An antibody Fv against a bacterial PilZ domain-containing protein

The target is a bacterial PilZ domain-containing protein, possibly a single domain of it: MDPLLQSLTDAYNDYFSVVHDITVNYKVLDSGLPSEHDFIASIPEPFLLAGEMGNLNMSALRALNRIGELADELANYLQQQARKIDLLLHYVLRQQDNAEHRQYTLSYGGAGLCLQSPRPLPLLAIVELKVFLAENEGAVYCLGQVISAAQQEDGWQIKVVFRRIRDQDRELIVRASLHQQSRQLKQKAAQRQLPD

The starting binder is an antibody Fv: VH: EVKLEESGGGLVQPGGSMKLSCVASRFSLSLYSINWVRQSPEKGLEWVAQIYNKLDGSATHYAESVKGRFTISRDDSKSSVYLQMNNLRAEDTGIYYCTGGDYDNWGQGTLVTVSA VL: DIVMTQAAPSVPVTPGESVSISCRSSKSLVYKGGSNLLYWFLQRPGQSPQLLIYRASFRFSGVPDRFSGSGSGTAFTLRISRVEAEDVGVYYCMQSFQYPPTFGAGTKLELK

Co-folded model of the target and the binder:
């Protein structure tokens, strides 16, 4: 086995992944893995702006609350404007969701994801990934590398390890996976508490 | 919540050696690139060294002022990053921070004092 | 090495006012694709640095919108509107355009 492939596979297998289907867009890149600097510089602005929009809302609301009760109507007006901006950001992010390249994950976690594909992908291929986490959990732009392509009845299961991802974006994926695991464990516990 | 934590600082004589550690509250730093940045009143904030994440072969980079004397390393079995400092000089005195590759998460720092 | 210059070592401010902090680099920080690889940090008394701004103008998650970054090439500005007591500390710029990353000397924000 290729030493690089073995190392990537070991990293993928050492980390938690949750079984859950979320939307992912992927595109195989013709080039090799870019440097961290090249990657950071190339992140599409919609993925950068999502964090800023949330912070705008919080700062304005805190400032108005300090002025007192007479600012409640102004705070409500500003909150409505922030909601309009948030809706526009969601629209811009949805334009990044290319239906031609849309697939769904079988699992995801901090080290990578497994997606369904109608076609195999070459091992070690570099893929551009746009991961759209569940409602209000965010969207992530990152680059991964293919470590396995397993044929199934209806297509291929492709495992991809993350190779270029912002620390904050890896944290978003980790938080989403743990949140989903907690939901799944609560569902199992509720089923066990059923009488008879 | 991820918190980085440095340890291993203290008082050391010039020419001596010291090893700093960086750990996280999460289970592993192996997928993270880690920087060491030091701070002194004379030089302010100064980048010292970087180790890339494990998947990039843990490649290392050093500031010229420490090259040949300091070694950054990782130990995946302990989920830790280390800075081995040899042949220490007075100008190496300062607070040493570990921080992520994106500089968005910083530890609280560990003081290194090099004094005769 | 790229030299980062913050000309003002300190800036006094009254709470509620706005302030701007300047940073200049000895070399253009415009990277491939037009991004400026510049960071801004705040270090409050007794604390480690915390990231405020990356790529010259993008706020890090959780940073209030009263902080904004602007500039391109060799000249950059951090603007703080409606300064609060918790904003007291030293503000640093840093370039990540090339090795080694380098910091400015810092600008201390002081309440009058």
């Amino acid at each position: 086995m290729d030493p690089l492939l073995q190392s990537l596979t070991d990293a993928y297998n050492d980390y938690f992944s949750v079984v859950h289907d979320i939307t992912v867009n992927y595109k195989v890149l013709d080039s090799g893995l870019p440097s961290e600097h090249d990657f950071i510089a190339s992140i599409p602005e919609p993925f950068l702006l999502a964090g800023e929009m949330g912070n705008l809302n919080m700062s304005a609301l805190r400032a108005l609350n300090r002025i007192g009760e007479l600012a409640d109507e102004l705070a409500n007006y500003l909150q409505q404007q922030a909601r309009k901006i948030d809706l526009l950001l969601h629209y811009v992010l949805r334009q990044q969701d290319n239906a031609e390249h849309r697939q769904y994950t079988l699992s995801y976690g901090g080290a990578g994801l497994c997606l369904q594909s109608p076609r195999p992908l070459p091992l070690l291929a570099i893929v551009e990934l746009k991961v759209f986490l569940a409602e209000n959990e965010g969207a992530v732009y990152c680059l991964g590398q293919v470590i396995s392509a397993a044929q199934q009845e209806d297509g291929w299961q492709i495992k991809v390890v993350f190779r270029r991802i912002r620390d904050q974006d890896r944290e978003l994926i980790v938080r989403a996976s743990l949140h989903q695991q907690s939901r799944q464990l609560k569902q199992k516990a509720a089923q066990r508490q059923l009488p008879d | 919540e991820v918190k980085l934590e440095e340890s291993g600082g203290g008082l050391v004589q010039p020419g001596g050696s010291m090893k700093l550690s960086c750990v996280a509250s999460r289970f592993s730093l192996s997928l993270y690139s880690i920087n060491w940045v030091r701070q002194s009143p004379e030089k302010g904030l100064e980048w010292v060294a970087q180790i890339y994440n494990k998947l990039d072969g843990s490649a290392t980079h050093y500031a010229e002022s420490v090259k040949g004397r300091f070694t950054i390393s990782r130990d995946d079995s302990k989920s830790s990053v280390y800075l081995q400092m040899n042949n220490l000089r007075a100008e190496d005195t300062g607070i040493y921070y570990c921080t992520g590759g994106d500089y968005d998460n910083w530890g609280q720092g560990t003081l290194v004092t090099v004094s005769a | 090495d790229i030299v980062m210059t913050q000309a003002a070592p300190s800036v006094p401010v009254t709470p509620g006012e706005s302030v701007s902090i300047s940073c200049r680099s000895s070399k253009s920080l415009v990277y491939k694709g037009g991004s400026n690889l510049l960071y801004w940090f705040l270090q409050r008394p007794g604390q480690s640095p915390q990231l405020l701004i990356y790529r010259a103008s993008f706020r890090f998650s959780g940073v209030p919108d009263r902080f904004s970054g602007s500039g391109s090439g060799t000249a950059f500005t951090l603007r703080i509107s409606r300064v609060e007591a918790e904003d007291v500390g030293v503000y640093y710029c840093m370039q990540s355009f090339q090795y080694p990353p380098t910091f400015g000397a810092g600008t201390k924000l002081e309440l009058k």

The site is largely helical. The heavy chain covers target Leu8, Ala11 and Tyr15 and a charged patch that includes Glu36, Arg163, Arg164, Asp167 and Arg170. The light chain follows the target from His37 past Leu48 and also reaches Arg166 and Gln168.

Binder residues are labeled heavy or light and numbered sequentially along each chain; all others belong to the target. Every structure here is modeled, and every effect on binding is a prediction rather than a measurement. Each mutant is made from the running best, initially the starting design, and its mutations carry forward only if it ranks better.

The first mutant has tryptophan in place of heavy Asp56, which forms salt bridges with target Arg163 and Arg164, and isoleucine in place of light Arg59, whose backbone hydrogen-bonds to Glu52. Predicted affinity falls sharply. No reliable complex emerges, plausibly because a bulky neutral ring cannot replace a carboxylate between arginines.

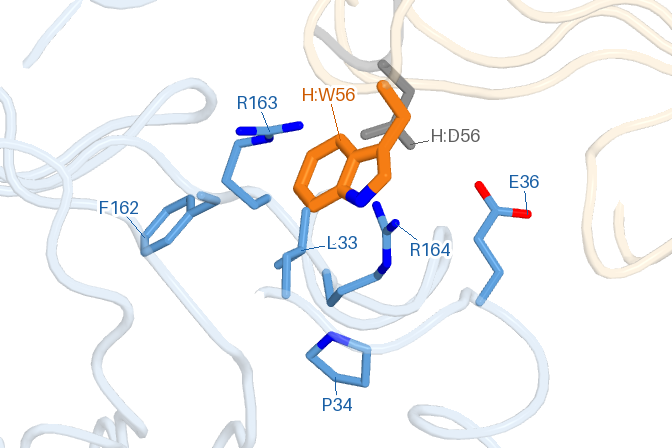
Tryptophan (orange) in place of heavy Asp56 (gray), overlaid on the earlier pose, with target Glu36, Arg163 and Arg164 (blue). Only one of the repeated predictions is pictured each time, with dashes for its possible hydrogen bonds; a bond that most other predictions lack is treated as absent in the text.

Next come histidine in place of heavy Asn53, which grazes target Glu36, and glutamine in place of light Phe58, which rests against Glu45 and Leu48. This mutant ranks far worse, and its placement is uncertain. Crowding near Glu36 or lost nonpolar cover over Leu48 could be responsible.

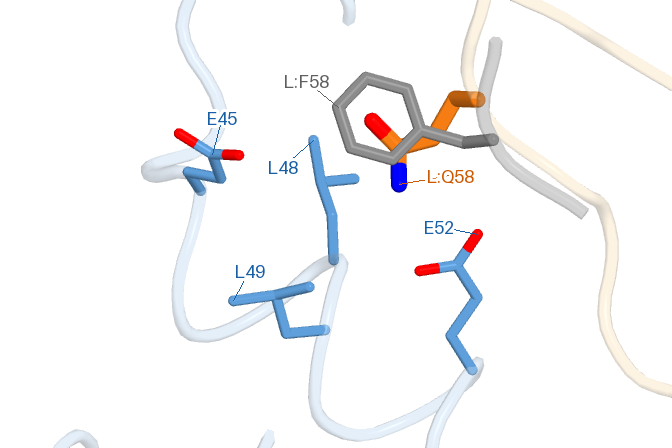
Glutamine in place of light Phe58, with target Glu45 and Leu48.

Alanine in place of the salt-bridging heavy Asp56 is paired with leucine in place of heavy Gly100, which lies just within reach of target Asp167. Predicted binding is much weaker, with no dependable model of the complex. Lost charge pairing is a likely cause, although leucine may also crowd its loop.

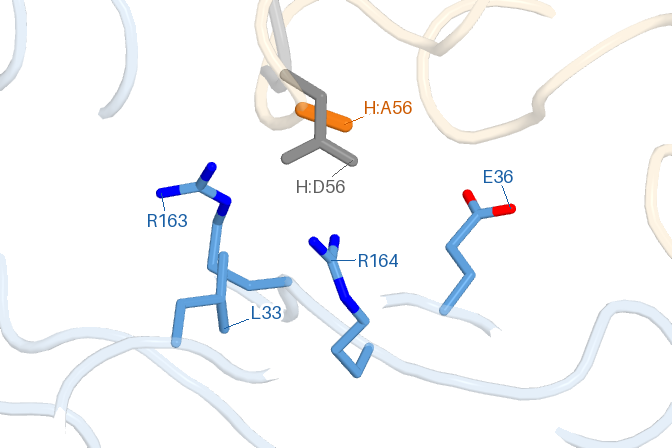
Alanine in place of heavy Asp56, overlaid on the earlier pose, with target Arg163 and Arg164.

Another mutant puts asparagine in place of heavy Ser30, a hydrogen-bond partner of target Tyr15, and threonine in place of light Ser61, which brushes Asn55 and Gln168. It ranks about the same. The asparagine lets go of Tyr15, while the threonine hydrogen-bonds to Gln168 and the heavy Glu1 backbone to Glu171, so losses and gains may cancel.

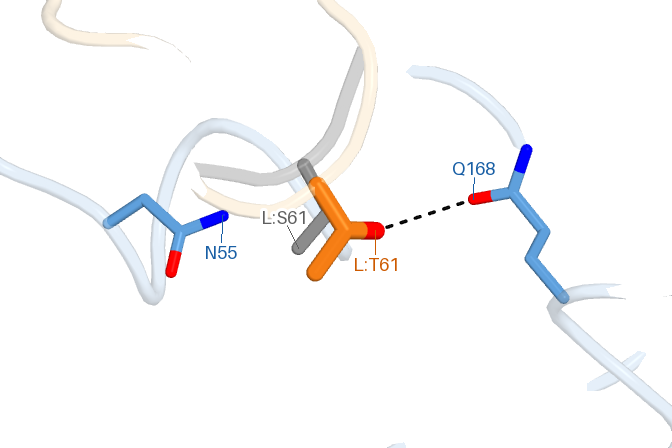
Threonine in place of light Ser61, with target Asn55 and Gln168.

Alanine in place of heavy Ser33, which hydrogen-bonds to target Glu36, accompanies valine in place of light Phe60, which lies against Gln168. The pair underperforms badly in silico. Alanine only skims Glu36, and valine makes no lasting contact. Either the missing hydroxyl or valine's short, branched shape could account for the drop.

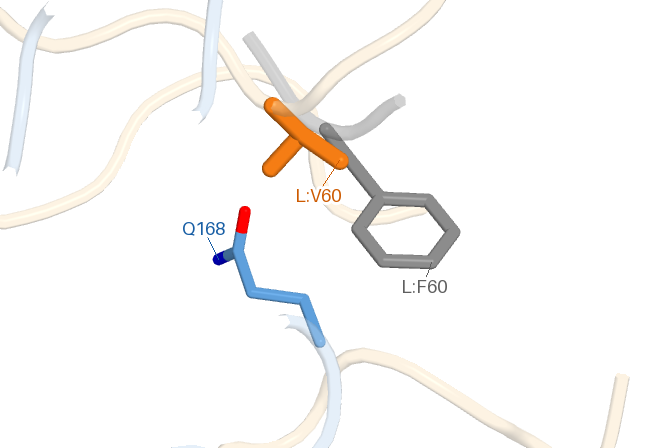
Valine in place of light Phe60, with target Gln168.

Aspartate then goes in place of both light Tyr54, which covers target Leu48 and hydrogen-bonds to Arg166, and light Ser57, which has no stable partner. Predicted affinity is essentially unchanged. Neither aspartate engages the target, suggesting that the tyrosine is dispensable or that added negative charge near Arg166 compensates.

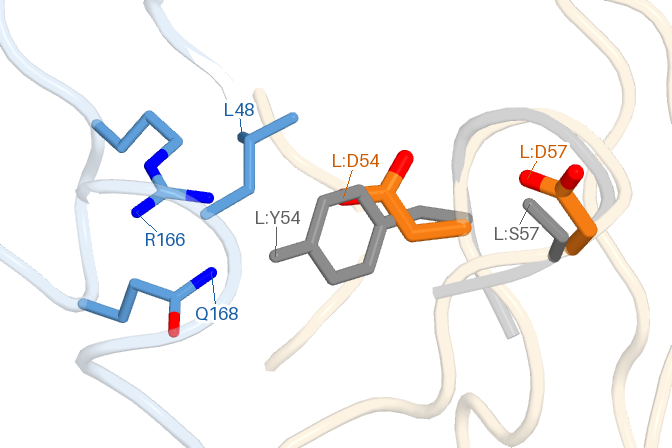
Aspartate in place of light Tyr54 and light Ser57, with target Leu48, Arg166 and Gln168.

Lysine in place of heavy Asp102, which sits against target Asp167 and hydrogen-bonds to its backbone, comes with glycine in place of light Tyr31, which lies across His37, Asp38 and Ala41 and hydrogen-bonds to Asp38. The mutant is predicted to bind far worse and cannot be placed reliably. Lysine might be expected to complement Asp167, but its length, or the loss of the tyrosine ring, may outweigh that attraction.

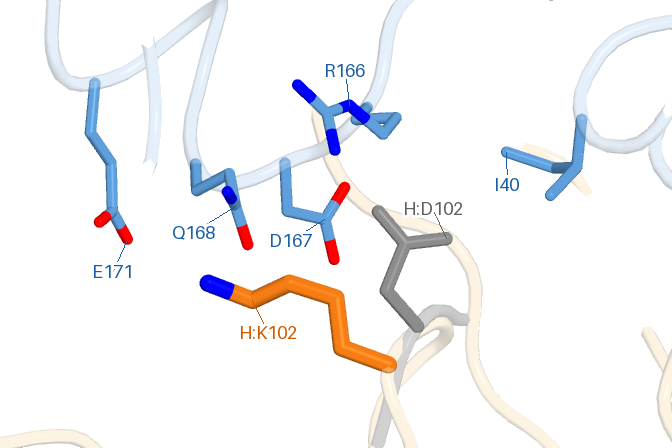
Lysine in place of heavy Asp102, with target Arg166, Asp167 and Glu171.

The next mutant has leucine in place of light Phe58, over target Glu45 and Leu48, and histidine in place of light Phe60, beside Gln168. Its rank hardly moves. Leucine keeps only the Leu48 contact, and histidine grazes Gln168. Nonpolar cover of Leu48 may therefore be enough at light position 58.

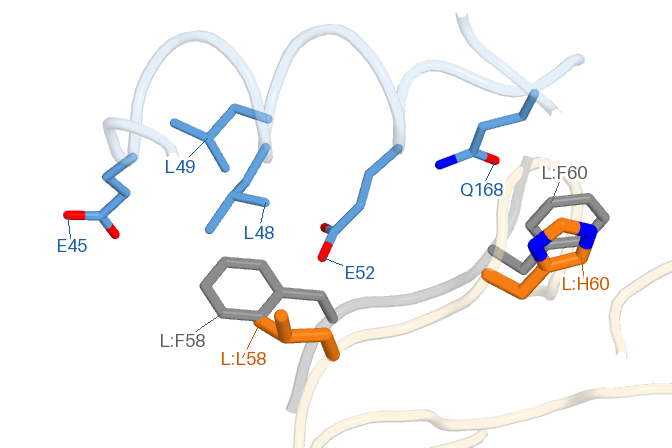
Leucine in place of light Phe58 and histidine in place of light Phe60, with target Leu48 and Gln168.

Arginine in place of heavy Ser30, the partner of target Tyr15, is combined with glutamate in place of heavy Gly101, whose backbone hydrogen-bonds to Asp167. Predicted affinity falls steeply, and the binding geometry is unresolved. A new carboxylate beside Asp167 probably brings repulsion and crowding, though the large arginine may contribute.

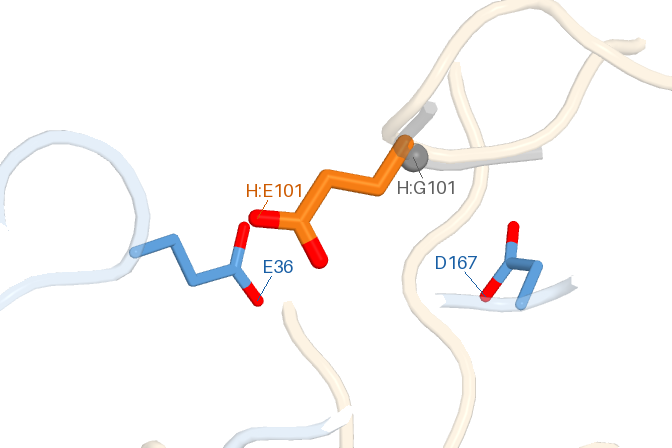
Glutamate in place of heavy Gly101, overlaid on the earlier pose, with target Glu36 and Asp167.

With glycine in place of heavy Ser30, at target Tyr15, and threonine in place of heavy Asp102, at Asp167, predicted binding holds level. Glycine scarcely reaches Tyr15, threonine hydrogen-bonds to Asp167, and heavy Asp104 gains a bond to the Gln168 backbone. Relief of charge repulsion may offset the lost serine bond.

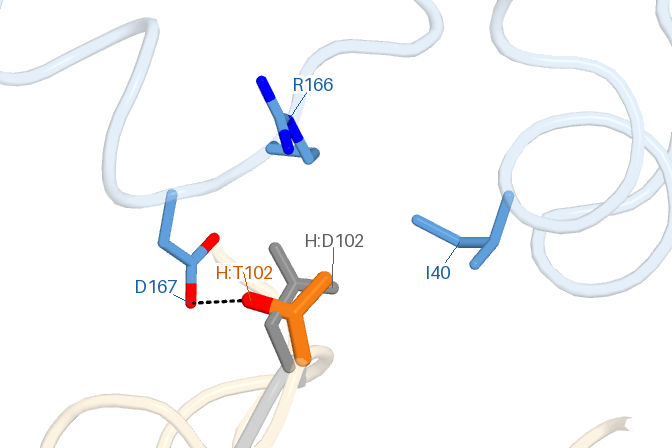
Threonine in place of heavy Asp102, with target Ile40, Arg166 and Asp167.

Aspartate in place of light Phe60, against target Gln168, joins asparagine in place of light Ser96, whose backbone hydrogen-bonds to His37. The mutant performs much like the running best in silico. The new side chains hydrogen-bond to Gln168 and His37, respectively, while heavy Ser28 loses its bond to Tyr15. Such polar contacts may gain little because they replace bonds to water.

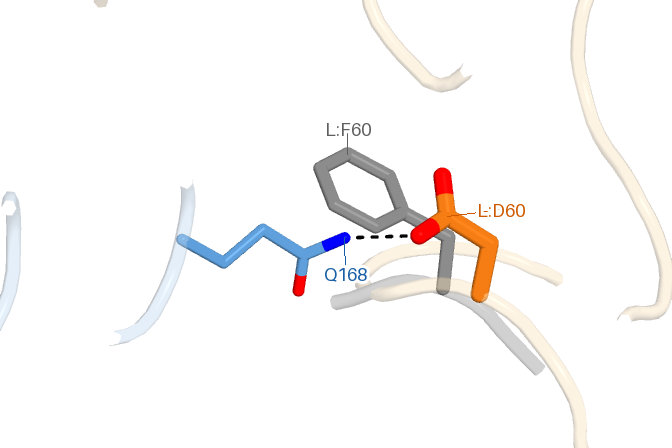
Aspartate in place of light Phe60, with target Gln168.

Isoleucine in place of heavy Leu55 is tried with aspartate in place of light Tyr54, the neighbor of target Leu48 and Arg166. The original leucine nestles among Leu8, Ala11 and Arg163, its backbone hydrogen-bonded to that arginine. The result ranks far worse and yields no trustworthy structure. Because the same aspartate is tolerated earlier, suspicion falls on isoleucine, whose branch next to the backbone may not fit.

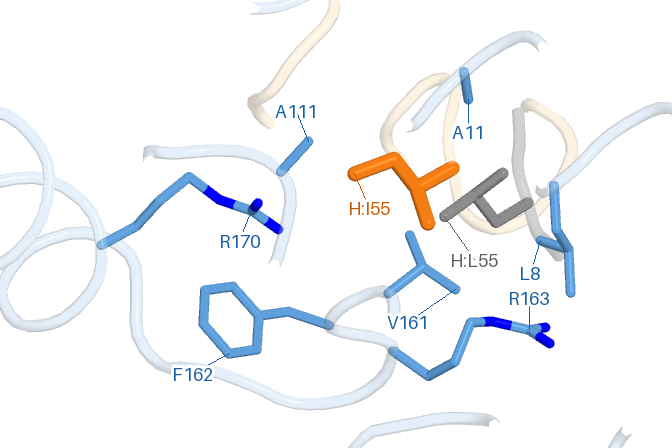
Isoleucine in place of heavy Leu55, with target Leu8, Ala11 and Arg163.

Leucine now goes in place of both light Phe58, over target Glu45 and Leu48, and light Phe97, which brushes His37. Predicted binding is weaker. Light Leu58 again holds Leu48, while light Leu97 has no persistent contact. The earlier tolerance of light Leu58 points to the other mutation, although so faint a lost contact hardly explains the decline.

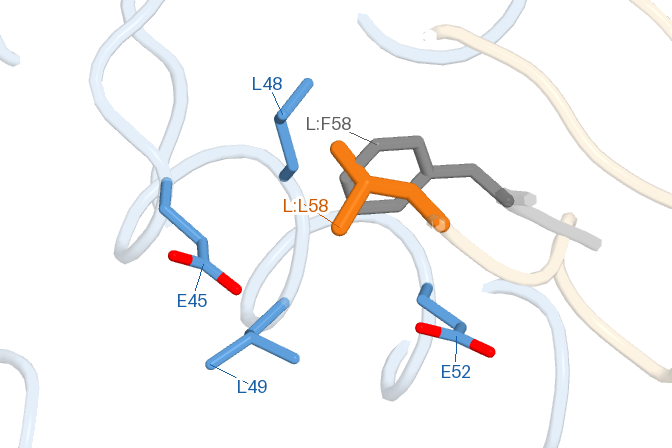
Leucine in place of light Phe58, with target Glu45 and Leu48.

Tyrosine goes in place of both light Gly33, which has no regular contact, and light Phe58, over target Glu45 and Leu48. This mutant is predicted to bind better and becomes the running best. Light Tyr33 lies against Ala41 and Ser42, while light Tyr58 keeps the ring's contacts and adds a hydrogen bond to Glu45. Both plausibly extend the interface, but their contributions cannot be separated.

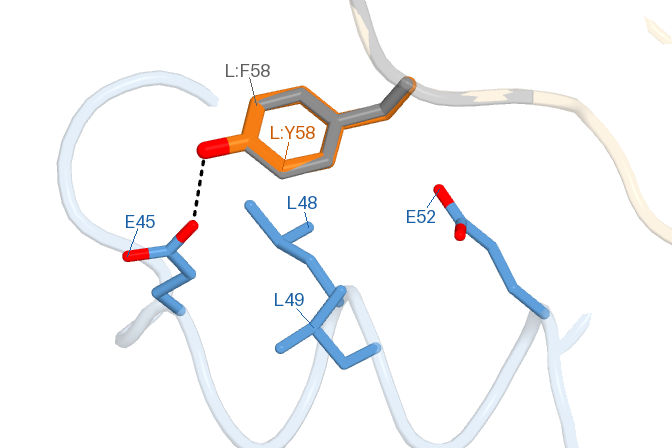
Tyrosine in place of light Phe58, with target Glu45, Leu48 and Glu52.

On this background come proline in place of heavy Asp56, the partner of target Arg163 and Arg164, and alanine in place of light Ser35, which touches Ala41 and hydrogen-bonds to its backbone. The mutant underperforms severely in silico, without a well-defined complex. Loss of the salt bridges is again a likely cause, and proline may also distort the loop.

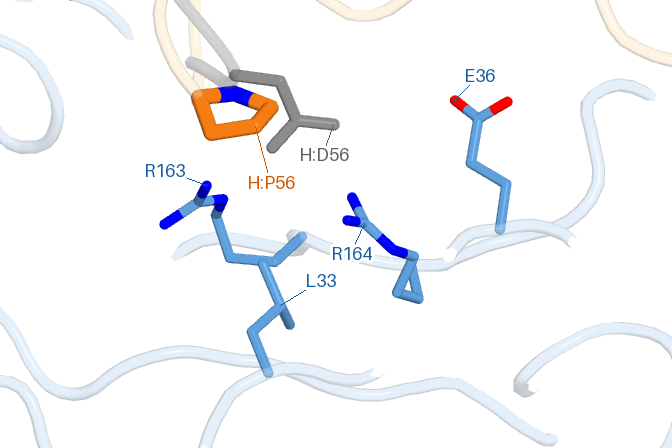
Proline in place of heavy Asp56, overlaid on the earlier pose, with target Arg163 and Arg164.

Tyrosine in place of light Arg55 is paired with isoleucine in place of light Pro101. The arginine lies against target Ile40 and Ala41 and hydrogen-bonds to the backbones of Ile40 and Ile43; the proline has no stable contact. Predicted affinity rises, and both mutations join the running best. Light Tyr55 rests on Ile40 and heavy Asp102 gains a backbone bond to Asp167, although hydrogen bonds from heavy Ser33 to Glu36 and light Ser35 to Ala41 disappear. A ring may suit nonpolar Ile40 better than a charge does, or the isoleucine may act indirectly through loop shape.

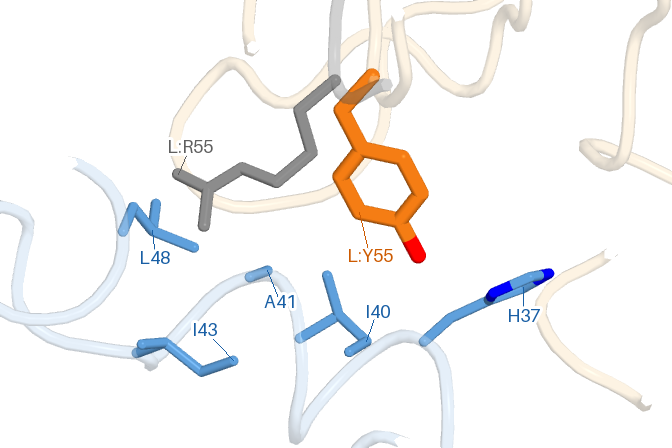
Tyrosine in place of light Arg55, with target Ile40, Ala41 and Ile43.

Arginine in place of heavy Tyr32, which lies against target Asp167 and Arg170, comes with threonine in place of light Phe60, beside Gln168. The mutant ranks far worse. Arginine keeps only the Asp167 contact, threonine leaves Gln168, and heavy Asp102 loses its new backbone bond. Repulsion from Arg170 is plausible, but threonine also shares the branched shape of the valine tried earlier.

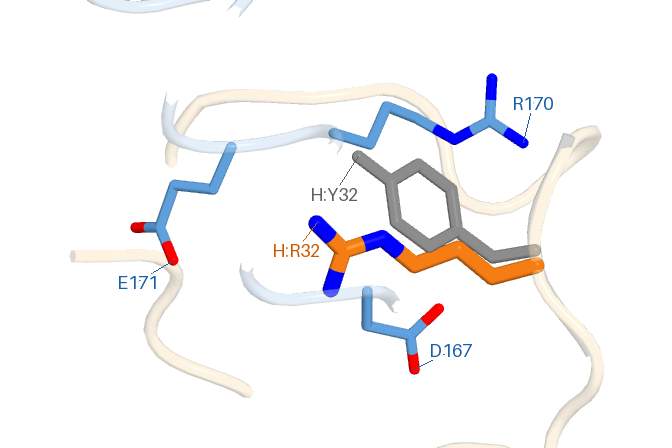
Arginine in place of heavy Tyr32, with target Asp167, Arg170 and Glu171.

The best design overall ranks better than the start, with tyrosine in place of light Gly33, light Arg55 and light Phe58, and isoleucine in place of light Pro101: VH: EVKLEESGGGLVQPGGSMKLSCVASRFSLSLYSINWVRQSPEKGLEWVAQIYNKLDGSATHYAESVKGRFTISRDDSKSSVYLQMNNLRAEDTGIYYCTGGDYDNWGQGTLVTVSA VL: DIVMTQAAPSVPVTPGESVSISCRSSKSLVYKYGSNLLYWFLQRPGQSPQLLIYYASYRFSGVPDRFSGSGSGTAFTLRISRVEAEDVGVYYCMQSFQYPITFGAGTKLELK

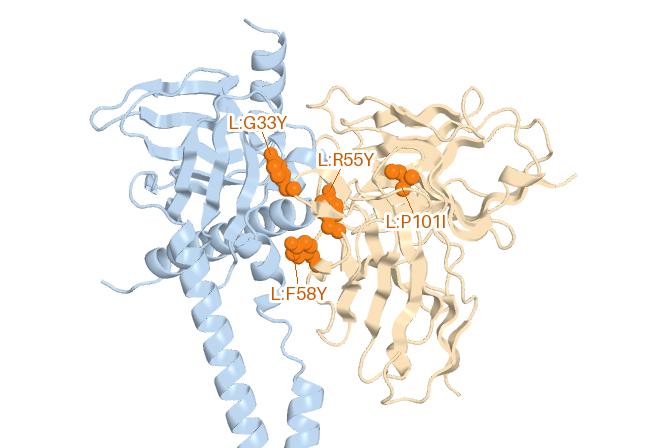
The final complex, with the target pale blue, the binder pale orange and side chains that differ from the start as orange spheres.

Because the mutations come in pairs, preferences at single positions remain inferences. On the heavy chain, the predictions favor keeping what is there: the carboxylate of heavy Asp56 for target Arg163 and Arg164, the shape of heavy Leu55 for Leu8 and Ala11, and heavy Leu31 and heavy Tyr32 against Arg170. They disfavor enlarging heavy Gly100 or heavy Gly101, and accept threonine at heavy position 102.

On the light chain, the predictions favor aromatic cover along the target's helices: light Tyr31 over His37 and Asp38, light Tyr33 on Ala41, light Tyr55 on Ile40 and light Tyr58 on Leu48. That last packing contact persists in the final model, whereas the hydrogen bond to Glu45 does not. Light position 60 accepts phenylalanine, histidine or aspartate near Gln168. The changes to avoid, on these predictions, are valine or threonine there, glutamine over Leu48, removal of the light Tyr31 or light Phe97 ring, and loss of the acid facing target Arg163 and Arg164.